# Reading a minibinder interface on a bacterial DUF533 protein, swap by swap

The target is a bacterial DUF533 domain-containing protein: MAIRLDSIAPSLAASYWGAPTSRRERATRLACELAVRGTGLAGPEVTAALEALRTSTPDRPSLRSDMERLAARLDDEYFRLDNPGREDMRQAALQTFSKARAASALTFALSSDDSQLHEAIYEAVIAMDDPSTVIQSLETALGPGD

The starting minibinder has 86 residues: GLSEDEIVDRAYALLDEVFAEFGKDVSFLIDREEVRRMVRSALAQARSMGNPGISSNEVIMKAARFLALKYLAMEHWPGILRLLAN

Predicted complex (target, then binder):
Amino acid sequence: MAIRLDSIAPSLAASYWGAPTSRRERATRLACELAVRGTGLAGPEVTAALEALRTSTPDRPSLRSDMERLAARLDDEYFRLDNPGREDMRQAALQTFSKARAASALTFALSSDDSQLHEAIYEAVIAMDDPSTVIQSLETALGPGD
Amino acid sequence: GLSEDEIVDRAYALLDEVFAEFGKDVSFLIDREEVRRMVRSALAQARSMGNPGISSNEVIMKAARFLALKYLAMEHWPGILRLLAN
């Protein structure tokens, strides 16, 4: 059940629940790619995580753990930057928060079963500046079209 | 100061107010253990930065800001930061 996704994108959530696993996986890969690109999250471990979404690999549990640790480090950095009255730090804090969401999306996407895919999509959507366009792209990826 | 339980209670209540301000009924998605984890994270970060005197209110605000950002879409983020400014 995509409870968080329902709250911010009910049409996308409806498309997700109506889609077979293969389309859910396709939409999840697209969501992660868009979130990584849109936030500027980078690094060899991020590249490896994205590649692991396309292939079956024994490295998935290790890559998931890497992304989980990265998300935690970015959340810690967010807390460090989140200072009352420091408007000059606000953009850096929000950029860091968005990168953490992209790493979190990869963490959910690399899960051993498909029950986490809606959480990956949710994290990817909240990471992005233009959620409406991204949501439309994800609905297309979930749809029976093509 | 406030006990950890009191800080958690205050942070959760503040989140309810924030979600109501934006017409969102999503507080049921956040359990109290998640709030406690964020309170503990804010306290741990303050200690590691050499600020052991961080006030209970600042901890409440940090935890509430993080969770509100996590559960609301980006379009609400400027409003969240205004409502939860110290």

The site centers on the target's helical residues Y78, F79, L94 and F97, bordered by charged D75, R80 and D82. Binder helix 3 lies across this patch, with helices 2 and 4 on either side, and further contacts reach the target's N-terminal R4 and I8 and its loop around D129.

All structures and binding effects here are computed, and none has been tested experimentally. Each design makes one swap in the parent, meaning the best binder so far.

## 1. L to S at position 69

Binder L69, in helix 3, rests against target Y78, L94 and F97. Given serine here, the design is expected to fall far short of the parent in binding. No reliable pose emerges, probably because a small polar side chain cannot fill this hydrophobic patch.

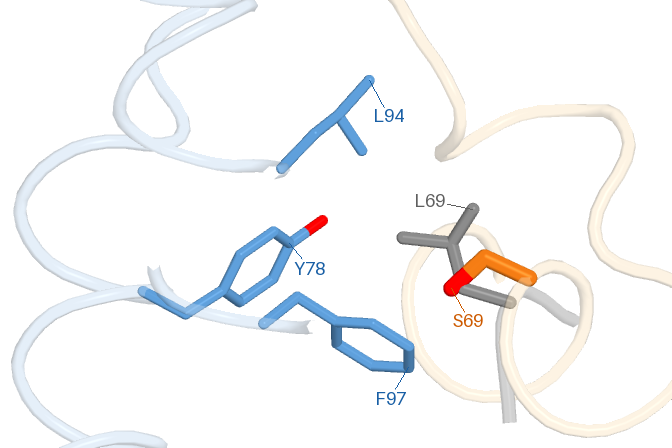
L to S at position 69, overlaid on the parent's pose, with the old side chain gray, the new one orange, and target Y78, L94 and F97 blue. Each close-up shows one of several predicted models, with close polar atoms joined by dashes; the text follows the consensus of the predictions, so the two can differ.

## 2. L to D at position 29

The binder's loop residue L29 touches target R4. Against the parent, aspartate likely loses on binding. It finds no steady partner, and the pose shifts, rearranging contacts elsewhere. An acid near arginine looks attractive, but leucine's nonpolar contact may be what positions this loop.

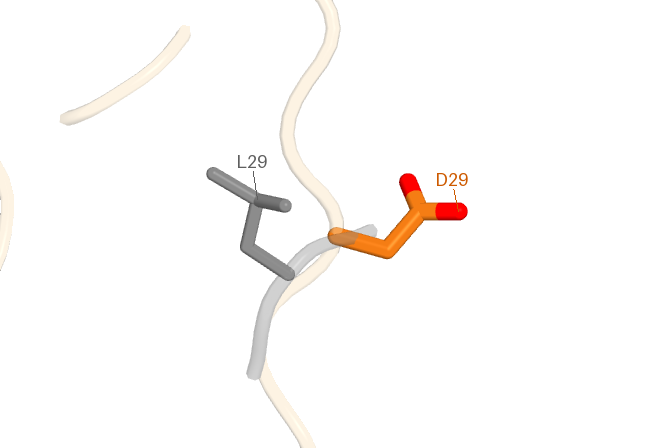
L to D at position 29, with the parent overlaid on the new pose and no target residue near enough to draw.

## 3. R to K at position 65

Binder R65, in helix 3, forms a salt bridge with target D82. It becomes lysine, and what follows is a predicted impairment of binding. The bridge survives, although binder L81 loses target L94. Arginine's broader charged group may offer a geometry that lysine cannot match.

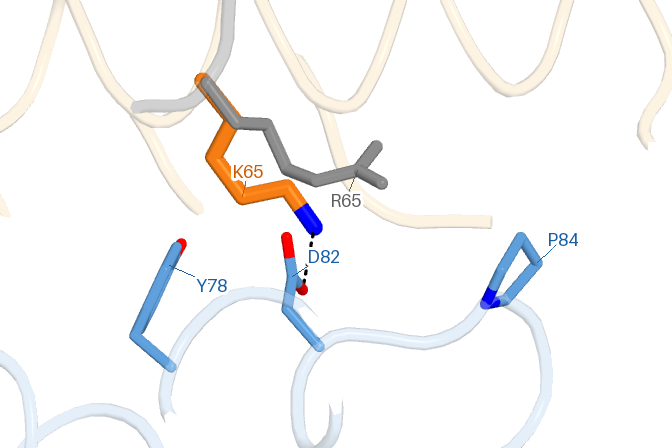
R to K at position 65, with target Y78, D82 and P84.

## 4. L to Q at position 29

The parent still has L29 against target R4. Relative to it, glutamine seems to disfavor complex formation in the model. Q29 touches target S7 instead, and binder Q45 loses target R80. Both polar replacements do worse, suggesting a preference for a hydrophobic residue.

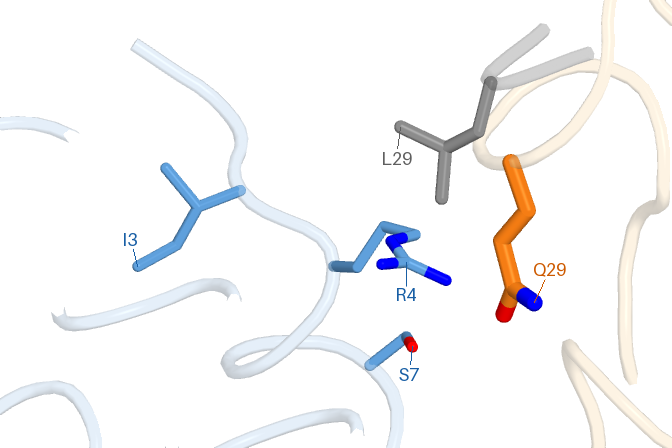
L to Q at position 29, with target I3, R4 and S7.

## 5. A to Y at position 73

Binder A73 sits in the loop between helices 3 and 4, touching target I8. With tyrosine, binding is expected to fall short of the parent's. The ring reaches no new partner, while binder K70 ends up near target R4. The bulk may be nudging like charges together.

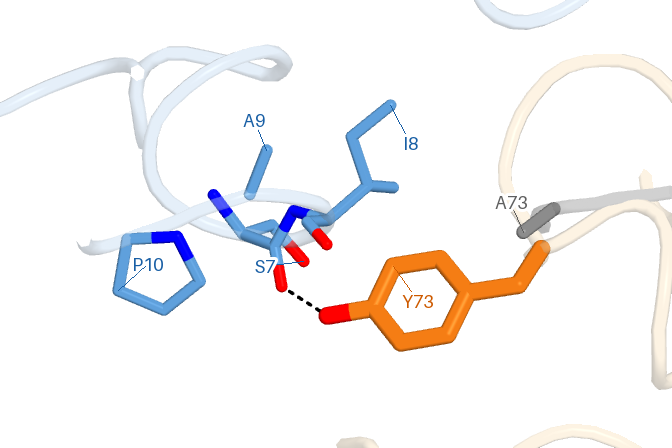
A to Y at position 73, with target S7, I8, A9 and P10.

## 6. Y to R at position 71

Binder Y71, in helix 3, lies against target R4. Arginine here likely loses to the parent on binding. It keeps the contact but sets one positive charge beside another, so repulsion is a plausible cause.

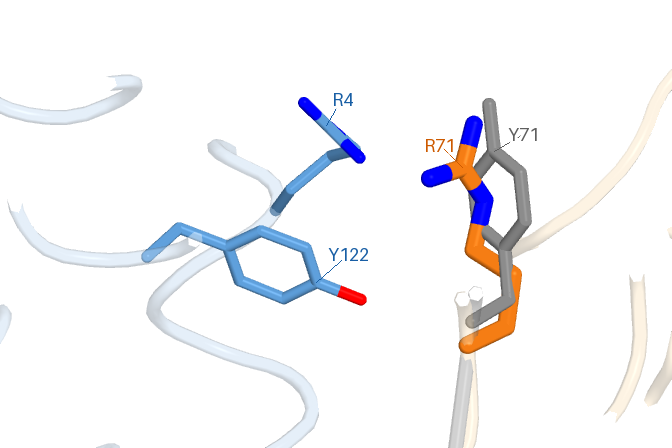
Y to R at position 71, with target R4 and Y122.

## 7. Q to F at position 45

Binder Q45, in helix 2, touches target F79 and R80. Phenylalanine goes in, and the predicted result is weaker binding. F45 keeps those partners and adds target D76, while binder K62 gains a salt bridge to target D82. These added contacts do not explain the loss.

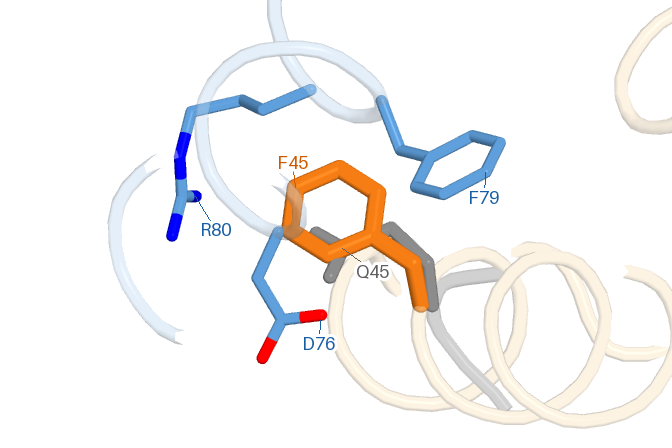
Q to F at position 45, with target D76, F79 and R80.

## 8. F to N at position 66

Binder F66, in helix 3, nestles among target D75, Y78, F79 and F97. Relative to the parent, asparagine is predicted to disfavor complex formation strongly. The binder can no longer be placed with confidence, suggesting that the ring anchors it in this aromatic cluster.

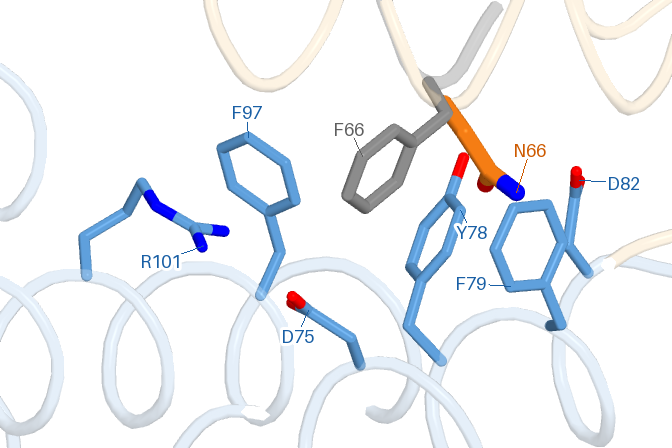
F to N at position 66, overlaid on the parent's pose, with target D75, Y78, F79, D82, F97 and R101.

## 9. L to F at position 69

Binder L69 again starts against target Y78, L94 and F97. Given phenylalanine, the design is expected to bind less well than the parent. F69 meets the same residues, but binder L81 loses target L94. Taken with serine, this suggests that the site selects for size and shape as well as hydrophobicity.

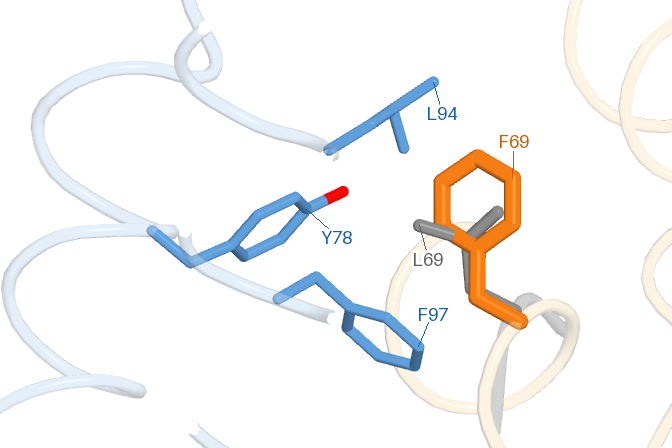
L to F at position 69, with target Y78, L94 and F97.

## 10. W to R at position 77

Binder W77, in helix 4, leans on target L94 and F97. Against the parent, arginine likely wins on binding. R77 retains only target L94, so the contacts alone do not explain the gain. A flexible, charged side chain may suit the edge of the hydrophobic patch. This design becomes the parent.

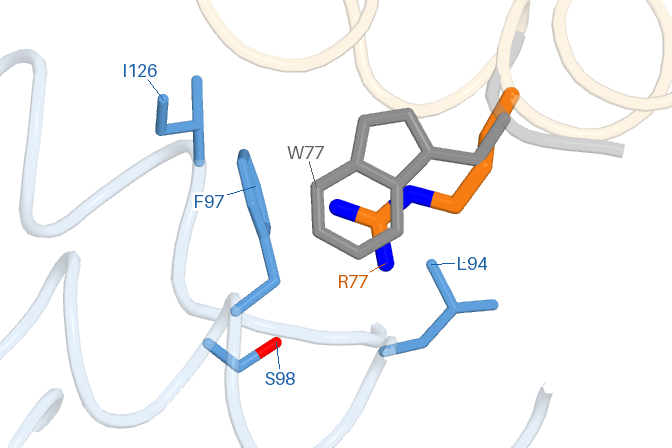
W to R at position 77, with target L94, F97, S98 and I126.

## 11. M to P at position 74

Binder M74 begins helix 4 and, in this parent, touches target M128, D129 and P131. It changes to proline, and the computed effect is enhanced binding. P74 keeps those partners and adds target I126. Elsewhere, binder L29 picks up target I3 and R4, and binder M38 reaches target F79.

Proline often fits the start of a helix, and its rigidity may steady this one against the target's loop. The swap is carried forward with R77.

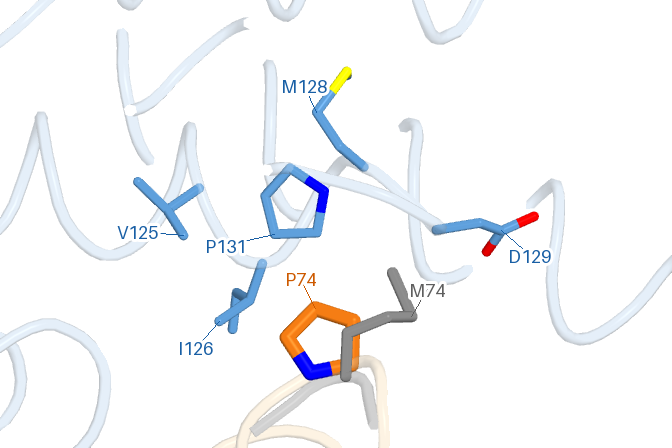
M to P at position 74, with target V125, I126, M128, D129 and P131.

## 12. Q to V at position 45

Binder Q45 still meets target F79 and R80. Relative to the parent, valine seems to favor complex formation in the model. V45 adds target D76. Binder F28 gains a backbone hydrogen bond with target A2, and binder D31 touches target M1, while the recent contacts of binder L29 and M38 disappear.

Phenylalanine reached the same target residues as valine in an earlier parent, so the benefit plausibly comes from a more compact fit. V45 joins P74 and R77 in the parent.

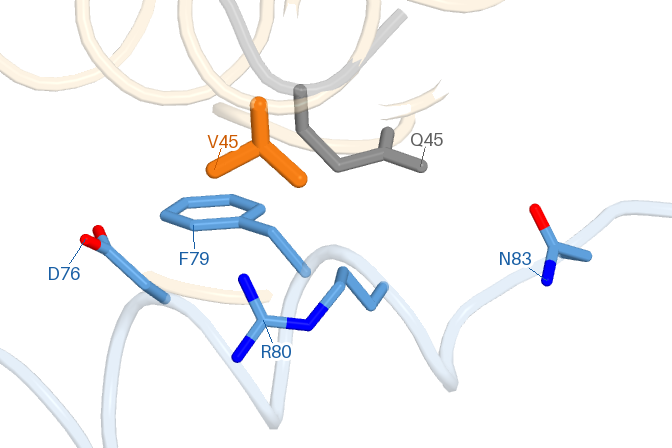
Q to V at position 45, with target D76, F79, R80 and N83.

## 13. A to P at position 85

A85, in the binder's C-terminal tail, has no stable contact with the target. Given proline, the design is expected to roughly equal the parent in binding. P85 also lacks a partner, though binder N86 gains target N83. The tail probably contributes little, and the parent keeps alanine.

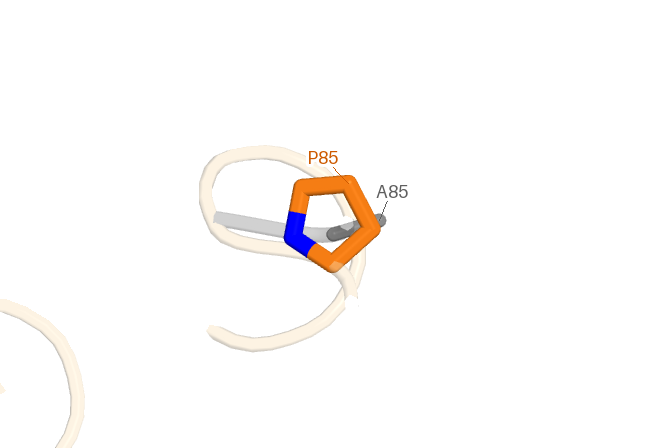
A to P at position 85, with no target residue near enough to draw.

## 14. I to V at position 80

Binder I80, in helix 4, does not consistently touch the target. Valine likely about ties with the parent on binding. It finds no partner either, so trimming a carbon presumably leaves the interface alone. The parent keeps isoleucine.

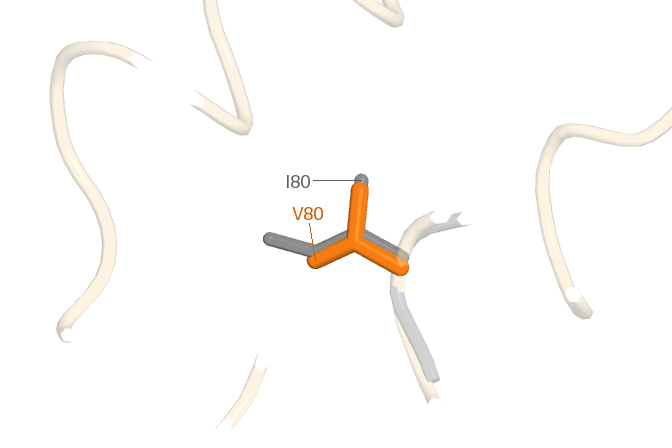
I to V at position 80, with no target residue within drawing range.

## 15. V to Y at position 45

Binder V45 sits against target D76, F79 and R80. Tyrosine takes its place, and binding is predicted to suffer. Y45 loses target D76, and binder S41 and A42 both lose target F79. The ring may prop helix 2 away from the surface, consistent with phenylalanine's poor showing. Valine stays.

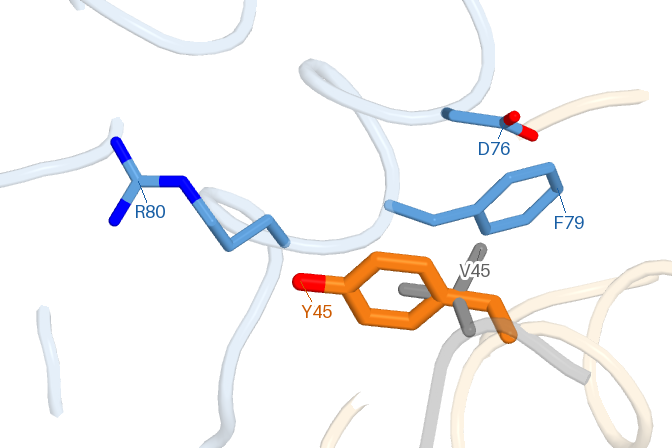
V to Y at position 45, with target D76, F79 and R80.

## 16. N to L at position 86

The binder's C-terminal N86 touches target P84. Relative to the parent, leucine seems to leave modeled complex formation essentially unaffected. L86 only grazes that proline, probably burying too little surface to matter. The swap is not kept.

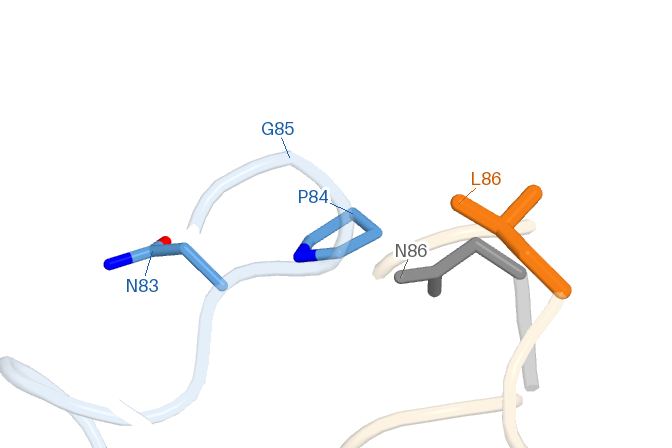
N to L at position 86, with target N83, P84 and G85.

## The resulting binder and what the target wants

The best design overall is design 12, combining W to R at position 77, M to P at position 74 and Q to V at position 45. It is predicted to bind far better than the start, with a confidently modeled interface.

Its sequence is: GLSEDEIVDRAYALLDEVFAEFGKDVSFLIDREEVRRMVRSALAVARSMGNPGISSNEVIMKAARFLALKYLAPEHRPGILRLLAN

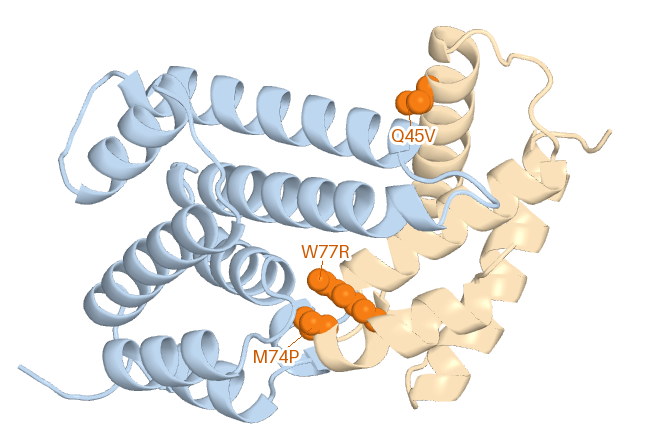
The whole final complex, with the target pale blue, the binder pale orange and side chains that differ from the start as orange spheres.

The predictions favor a hydrophobic center on binder helix 3: an aromatic ring at position 66 and leucine at 69, together covering target Y78, F79, L94 and F97. Small polar residues at these positions bring the largest predicted losses. Nearby, arginine is preferred over lysine at binder position 65, opposite target D82.

Around that center, they favor compact valine at binder position 45, proline at 74 and arginine at 77. In the final model, R77 forms a salt bridge with target D129 and a hydrogen bond to the backbone of target I126, although neither appears when the swap is first made. Leucine does better than the polar residues tried at binder position 29, though it has no steady contact in the final model.

The predictions argue against aromatic bulk at binder positions 45, 69 and 73, and against a positive charge at 71, where tyrosine sits beside target R4. The swaps tried at binder positions 80, 85 and 86 make little predicted difference.